# Designing a minibinder for ribosomal RNA small subunit methyltransferase G

An exposed β-strand poses a mixed chemical problem: its backbone offers hydrogen bonds, while the side chains around it can be greasy, polar or charged. This site on ribosomal RNA small subunit methyltransferase G, from Sphingomonadales, sets such a strand among helices and an acidic loop.

Target sequence: MEEAAVKTWLVEELDVSRETLERLEKFSALLLEEATRQNLISRSTIDSFWDRHIRDSAQLLSLATPAARGGRWIDLGSGPGLPGMVLAIIGAMDMTLVEVRSRRVEFLQRAHEQLGLGERVHIEGRKVERVEAGVFDVIAARAFTALPKLFSLAHRFAGTEAQWLLPKGKSAQEELAEARRTWQGDFALHASLTNDEAFIIDARNVRPRRGS

Starting 69-residue binder: MSEEEREELMRKVEEYIKEAMKDPEGTVYITEAEEALEVLKELNKRGYKSILYVLNDGSFIIKILRKYK

Predicted structure:
């Protein structure tokens, strides 16, 4: 999908304002410039940046329940802020971005300041294990780690009504079936809008299976 | 997958989509993961927002939510 079509989709599906589109354009320019100095995104995705990164991130907001959209979100292994910075720009949530690589953390801090997102965006420059346990309404992670390890590391962040929104490749159902051997919960899949071989795992009430 | 197996799969997919479209709740029940994933992908390709629920016994329900604008 071309950049102009992605912008139309953002307006029509997510009610993104012109001011918010300008923030997304600024973020996109900041990210693309930083990608010339460090490895942030695949070179094969640069020519389709708005679809492969902006729309790919933004679609998670459309999958969140109405109650969760304005709640507390955590993005695990945020990298250059995908999906977390995009979601914070287009949404109203309190957003915690977790990233360990110092150059990526420095980029996130500069982007946060330049975008004027205020106190509702928090950057945790540490390993997930060292982030203070809190109650989050949404747990997001794109290409962070395998699903059983992700549940093990992050279920302590899940409030009672927490929604996990987890972009995965073509193996999403196989990963989920394997994880369900040791983890129980309410699980669903969505097709990705940006990749016809990819899915988004939608999980709730995630907890270890009895006797695990 | 052979061409014949692909054609049979897509015939089943079409039948599932027709069943879901007729259902008042927009749902269809599917036991096989390969078939359920293909229905979900085909609905997305046709511009439908849909969801695939994983049931406790490992079977599936697909629900059509709406058509994208």
């Amino acid at each position: 999908m071309e950049e102009a079509a992605v912008k139309t989709w953002l307006v029509e599906e997510l009610d993104v304002s012109r001011e918010t589109l300008e923030r997304l354009e600024k973020f996109s320019a900041l990210l693309l410039e930083e990608a010339t100095r460090q490895n942030l995104i695949s070179r094969s995705t640069i020519d389709s940046f708005w679809d492969r990164h902006i729309r790919d991130s933004a679609q998670l907001l459309s999958l969140a329940t109405p109650a969760a959209r304005g709640g507390r979100w955590i993005d695990l292994g945020s990298g250059p802020g995908l999906p977390g910075m995009v979601l914070a720009i287009i949404g109203a949530m309190d957003m915690t971005l977790v990233e360990v690589r110092s150059r990526r953390v420095e980029f996130l801090q500069r982007a946060h300041e330049q975008l004027g997102l205020g106190e509702r965006v928090h950057i945790e420059g540490r390993k997930v294990e060292r982030v203070e346990a809190g109650v989050f309404d949404v747990i997001a992670a794109r290409a962070f780690t395998a699903l059983p390890k992700l549940f093990s590391l992050a279920h302590r962040f899940a409030g009672t009504e927490a929604q996990w929104l987890l972009p995965k490749g073509k193996s999403a159902q196989e990963e989920l079936a394997e994880a369900r051997r040791t983890w129980q919960g309410d699980f669903a899949l969505h097709a990705s809008l940006t990749n016809d071989e990819a899915f988004i795992i939608d999980a709730r009430n995630v907890r270890p299976r009895r006797g695990s | 997958m052979s061409e014949e197996e692909r054609e049979e799969l897509m015939r089943k997919v079409e039948e599932y989509i027709k069943e879901a479209m007729k259902d008042p709740e927009g749902t269809v029940y599917i036991t096989e993961a390969e078939e359920a994933l293909e229905v979900l992908k085909e609905l997305n390709k046709r511009g439908y927002k849909s969801i695939l629920y994983v049931l406790n016994d490992g079977s599936f329900i697909i629900k059509i939510l709406r058509k994208y604008k």

All structures and binding effects described here are computed rather than measured. Each design edits the template, meaning the best design so far, and is compared with it. Residues belong to the binder unless marked as the target's.

## Design 1

Q: What follows from K41H and L55F? In helix 2, K41 forms a salt bridge with target E197 and rests on target F199. In strand 2, the L55 backbone hydrogen-bonds to target R180.

A: The pair is predicted to be very damaging. No reliable bound arrangement emerges, so contacts cannot tell us why.

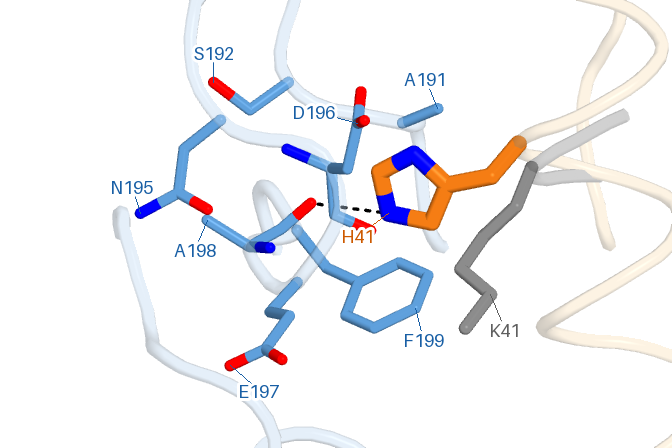
K41H near target E197 and F199, with the old side chain gray, the new one orange and target residues blue. These views use one predicted model apiece and draw its polar contacts as dashes; only those that persist from model to model count as bonds in the text.

## Design 2

Q: What if K41A alone trims the lysine that meets target E197 and F199?

A: Binding is predicted to be weaker. A41 only grazes target D196, which K45 now contacts. Losing the lysine's charge and packing together probably accounts for the cost.

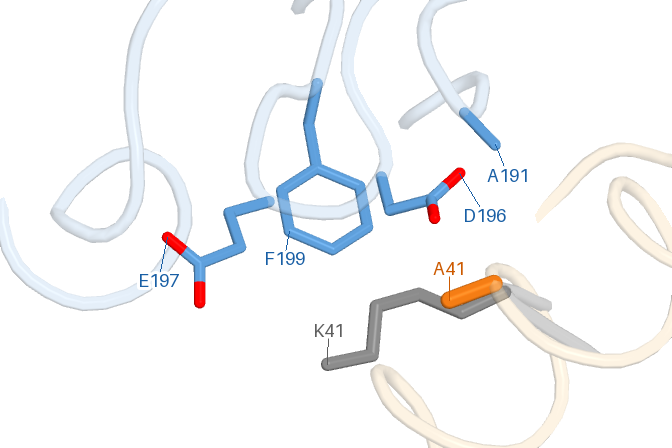
K41A beside target D196, E197 and F199.

## Design 3

Q: R66, in strand 3, forms a salt bridge with target E13. How does R66A fare?

A: It is predicted to be tolerated, with little change, and the template keeps R66. A66 has no lasting contact, while Y53 settles against target A188. This salt bridge appears dispensable.

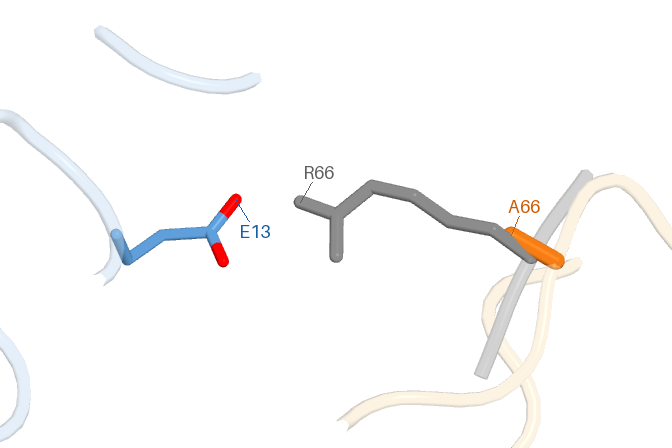
R66A with target E13.

## Design 4

Q: What do L40M and Y53F do? L40, in helix 2, lies against target L189, H190, A191 and F199; Y53, in strand 2, skims target F187 and A188.

A: This design is predicted to bind more weakly. F53 contacts target A188, but M40 retains only target H190 and F199. Methionine may fit less snugly than branched leucine, though neither edit is isolated.

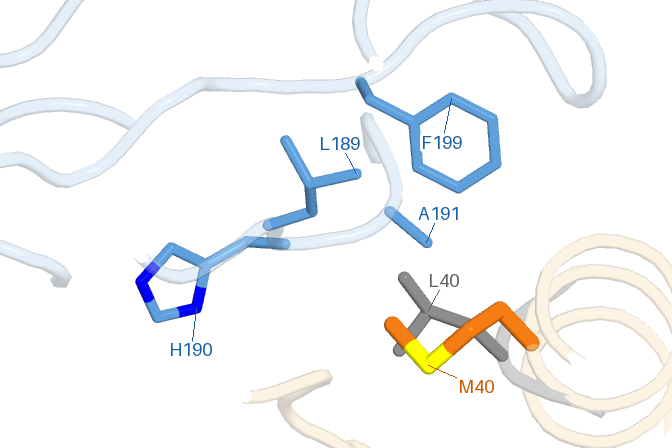
L40M among target L189, H190, A191 and F199.

## Design 5

Q: How do K49L and V54F, both in strand 2, affect binding? K49 hydrogen-bonds to the backbone of target S62. V54 touches target R180 and F187, pairing backbones with the latter.

A: The design is predicted to bind much more tightly and becomes the template. L49 meets target L63. F54 keeps valine's contacts and adds target Q173, L176, A188 and L189, while the S50 backbone gains a hydrogen bond to target H190. Greater burial of nonpolar surface, from either edit or both, is the likely reason.

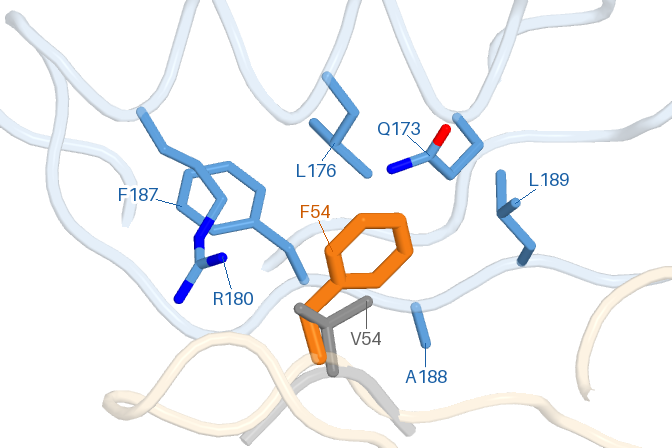
V54F with target Q173, L176, R180, F187 and L189.

## Design 6

Q: The backbone of terminal K69 hydrogen-bonds to target E13. What does K69I bring?

A: Weaker binding is predicted. I69 merely brushes target E12 and E13, whose negative charges probably suit lysine better.

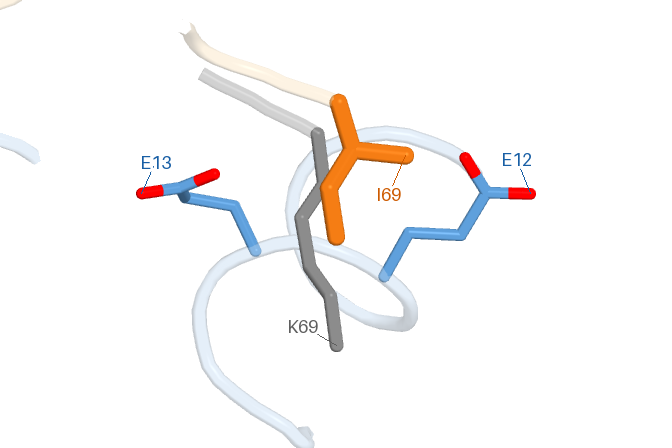
K69I near target E12 and E13.

## Design 7

Q: What about K41Y with K45H in helix 2? K41 engages target E197 and F199, and K45 grazes target D196.

A: Together they are predicted to be strongly damaging. Y41 lies against target D196, E197 and F199 without a salt bridge, and H45 has no stable partner. Removing two positive charges beside an acidic loop plausibly hurts.

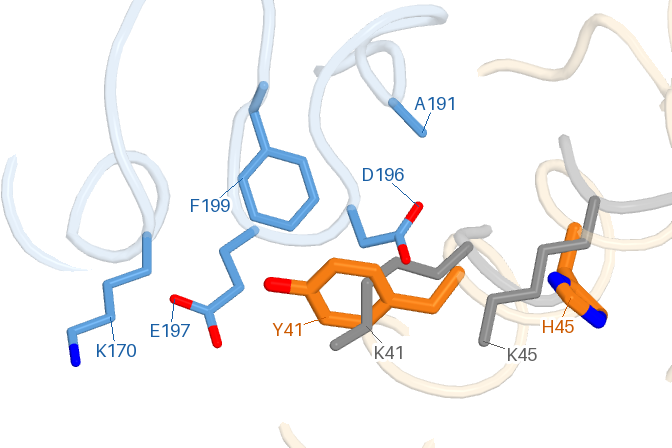
K41Y and K45H near target D196, E197 and F199.

## Design 8

Q: A33, in helix 2, touches target Q173; I51, in strand 2, touches target A188 and H190. What happens with A33L and I51S?

A: Predicted binding is much weaker. L33 still meets target Q173, and S51 hydrogen-bonds to target H190 but leaves target A188. L37, L40 and K41 each lose a contact. New hydrogen bonding apparently fails to offset these losses, although either edit could be responsible.

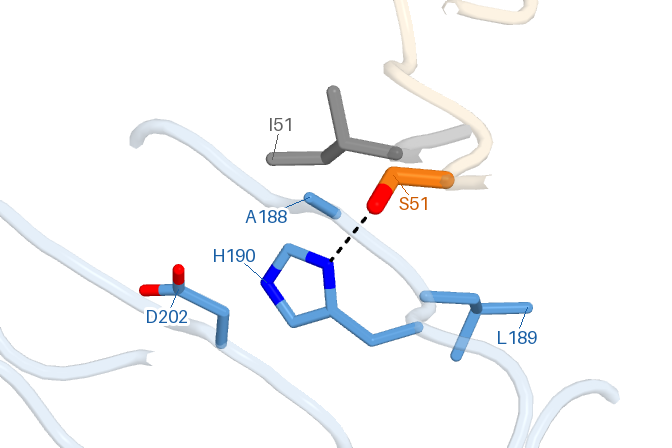
I51S with target A188 and H190.

## Design 9

Q: How do A33N and L40D fare, given that A33 contacts target Q173 and L40 contacts target L189, H190 and F199?

A: They are predicted to be severely damaging, and the complex cannot be modelled with confidence. Burying aspartate's charge in a largely nonpolar patch is a possible cause.

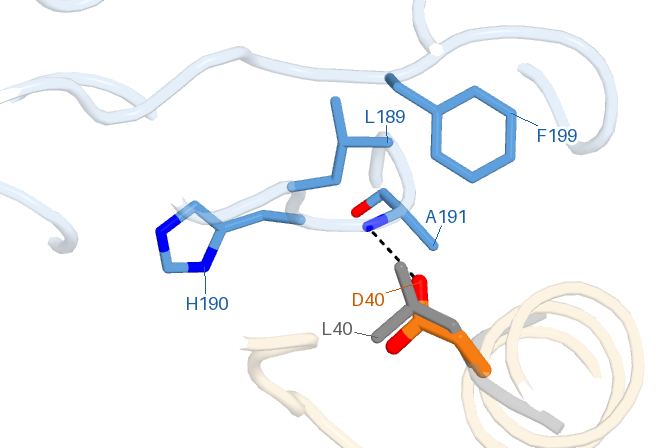
L40D near target L189, H190 and F199.

## Design 10

Q: What if A33I alone enlarges the alanine facing target Q173?

A: The edit is predicted to be advantageous and joins the template. I33 keeps the same partner, perhaps covering it more fully, and K69 gains contact with target E12. K41 loses its salt bridge to target E197, so that bridge seems not to be essential.

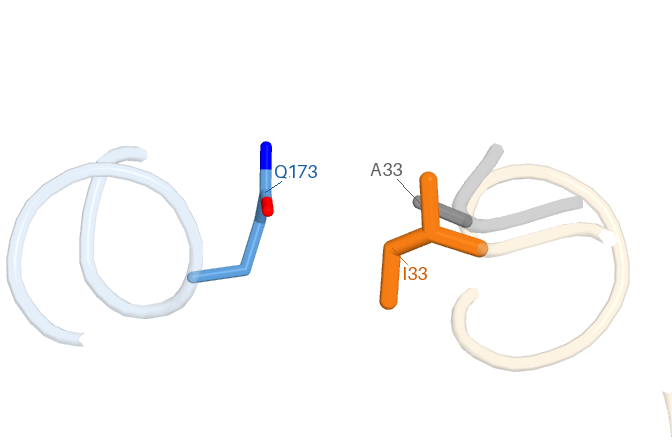
A33I beside target Q173.

## Design 11

Q: What comes of S50D and L65Y? The S50 backbone, in strand 2, hydrogen-bonds to target H190, which L65 in strand 3 just reaches.

A: The design is predicted to bind far more weakly. D50 loses the hydrogen bond, Y65 finds no lasting contact, and L49 leaves target L63. The strand may sit less well, even though the K41 salt bridge returns.

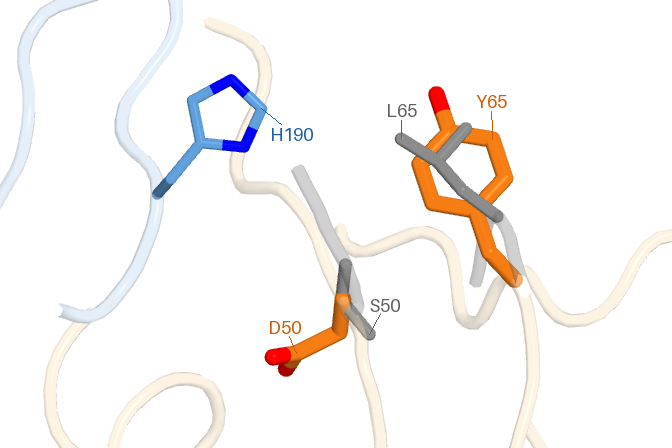
S50D and L65Y with target H190.

## Design 12

Q: L40 nestles among target L189, H190, A191 and F199, and L49 rests on target L63. What do L40F and L49K change?

A: A large loss of binding is predicted. F40 keeps leucine's partners, but K49 disengages, L37 and K41 leave target F199, and N44 loses its hydrogen bond to target S192. The ring may push helix 2 outward, though the lysine could also contribute.

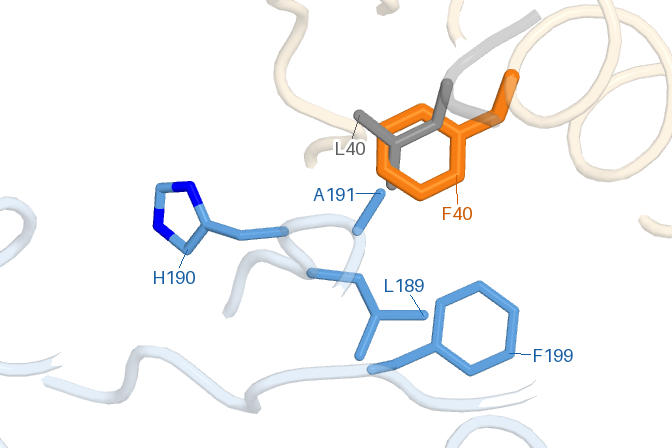
L40F among target L189, H190, A191 and F199.

## Design 13

Q: What is the effect of L49M with F54A? L49 touches target L63, while F54 spans target Q173, L176, R180 and F187 through L189.

A: The combination is predicted to be very damaging. M49 contacts target S62 and L63, but A54 retains only the backbone bond to target F187. The missing ring is the likelier cause.

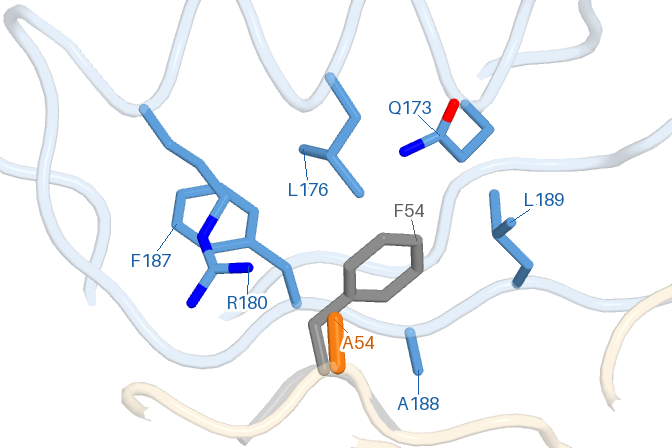
F54A with target Q173, L176, R180, F187 and L189.

## Design 14

Q: L37, in helix 2, leans on target F199. How does L37F do?

A: It is predicted to bind much more weakly. F37 adds target Q173 and L189, while F54 loses target Q173 and A188. The two rings may compete for space.

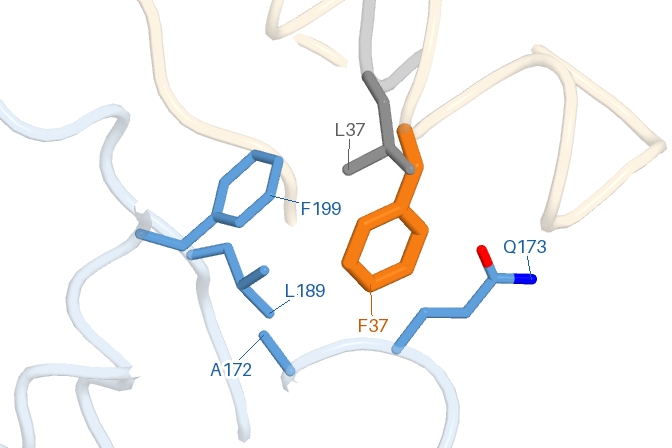
L37F near target Q173, L189 and F199.

## Design 15

Q: What about Y29H and Y53H? Y29, in strand 1, has no persistent target contact, and Y53 rests on target A188.

A: Tighter binding is predicted, and both edits enter the template. H29 stays unengaged and H53 keeps the same partner, so contacts do not explain the gain.

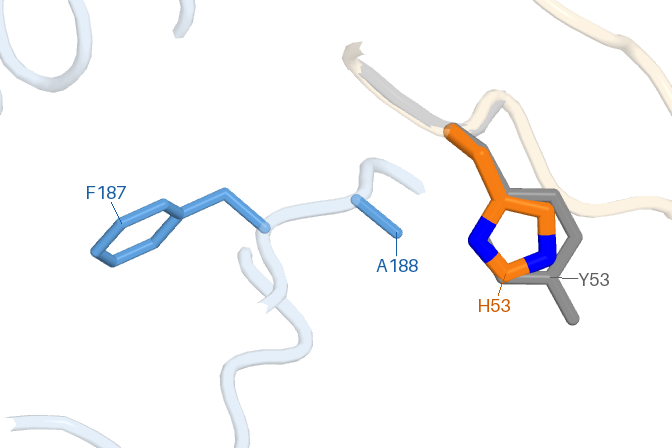
Y53H beside target F187 and A188.

## Design 16

Q: L55 lightly brushes target R180. Does L55I matter?

A: It is predicted to be tolerated, leaving binding about the same, and is not carried forward. I55 makes the same glancing contact, probably too slight for its shape to count.

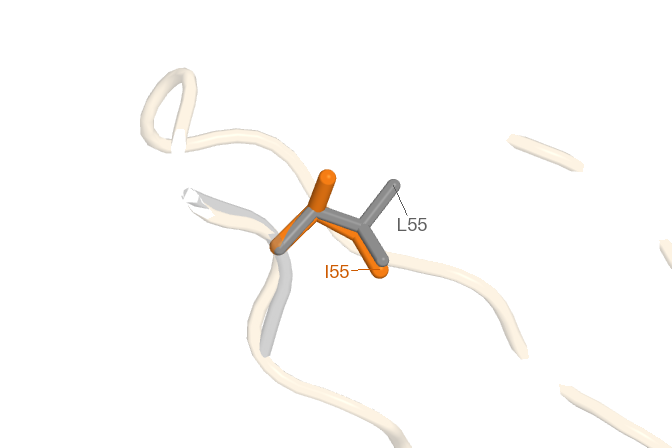
L55I, with no target residue close enough to draw.

## Design 17

Q: F54 covers target Q173, L176, R180, F187 and L189, and L65 skims target H190. What results from F54D and L65T?

A: The design is predicted to bind more weakly. D54 keeps target F187 and forms a salt bridge with target R180, to which N56 also hydrogen-bonds. T65 has no steady partner, and L49 leaves target L63. The polar gains may only partly replace the ring's packing.

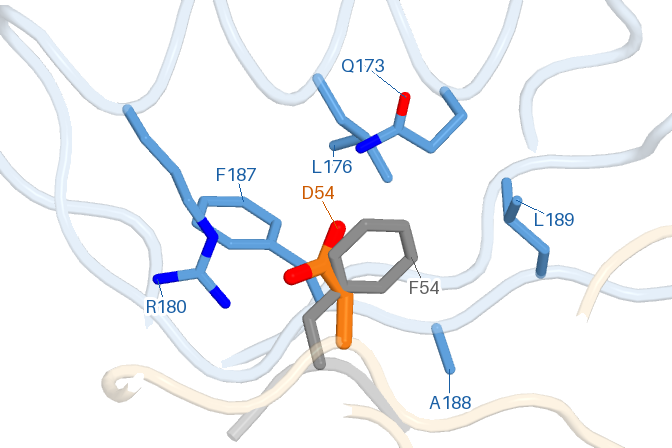
F54D with target L176, R180, F187 and L189.

## The best design and what the target wants

Design 15 is the best overall. It carries Y29H, A33I, K49L, Y53H and V54F, and is predicted to bind much more tightly than the start.

Final sequence: MSEEEREELMRKVEEYIKEAMKDPEGTVHITEIEEALEVLKELNKRGYLSILHFLNDGSFIIKILRKYK

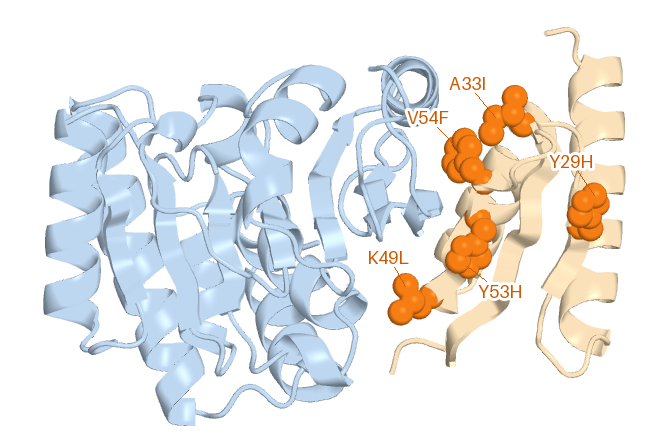
The final complex, with the target pale blue, the binder pale orange and side chains that differ from the start as orange spheres.

The predictions favor a binder whose strand 2 pairs its backbone with target F187 and L189, surrounded by fitted nonpolar side chains: leucine at 49, isoleucine at 51 and phenylalanine at 54. In helix 2 they favor isoleucine at 33, leucines at 37 and 40, and lysine at 41. They also favor lysine at 69, beside the target's glutamates, and the histidines at 29 and 53 as a pair. The preferences at 40, 49, 51 and 54 likewise rest on paired edits.

Positions 55 and 66 appear to allow some change. The predictions argue against aromatic bulk at 37 or 40, charge at 40, small or polar side chains at 51 and 54, and removing the lysines at 41 and 69.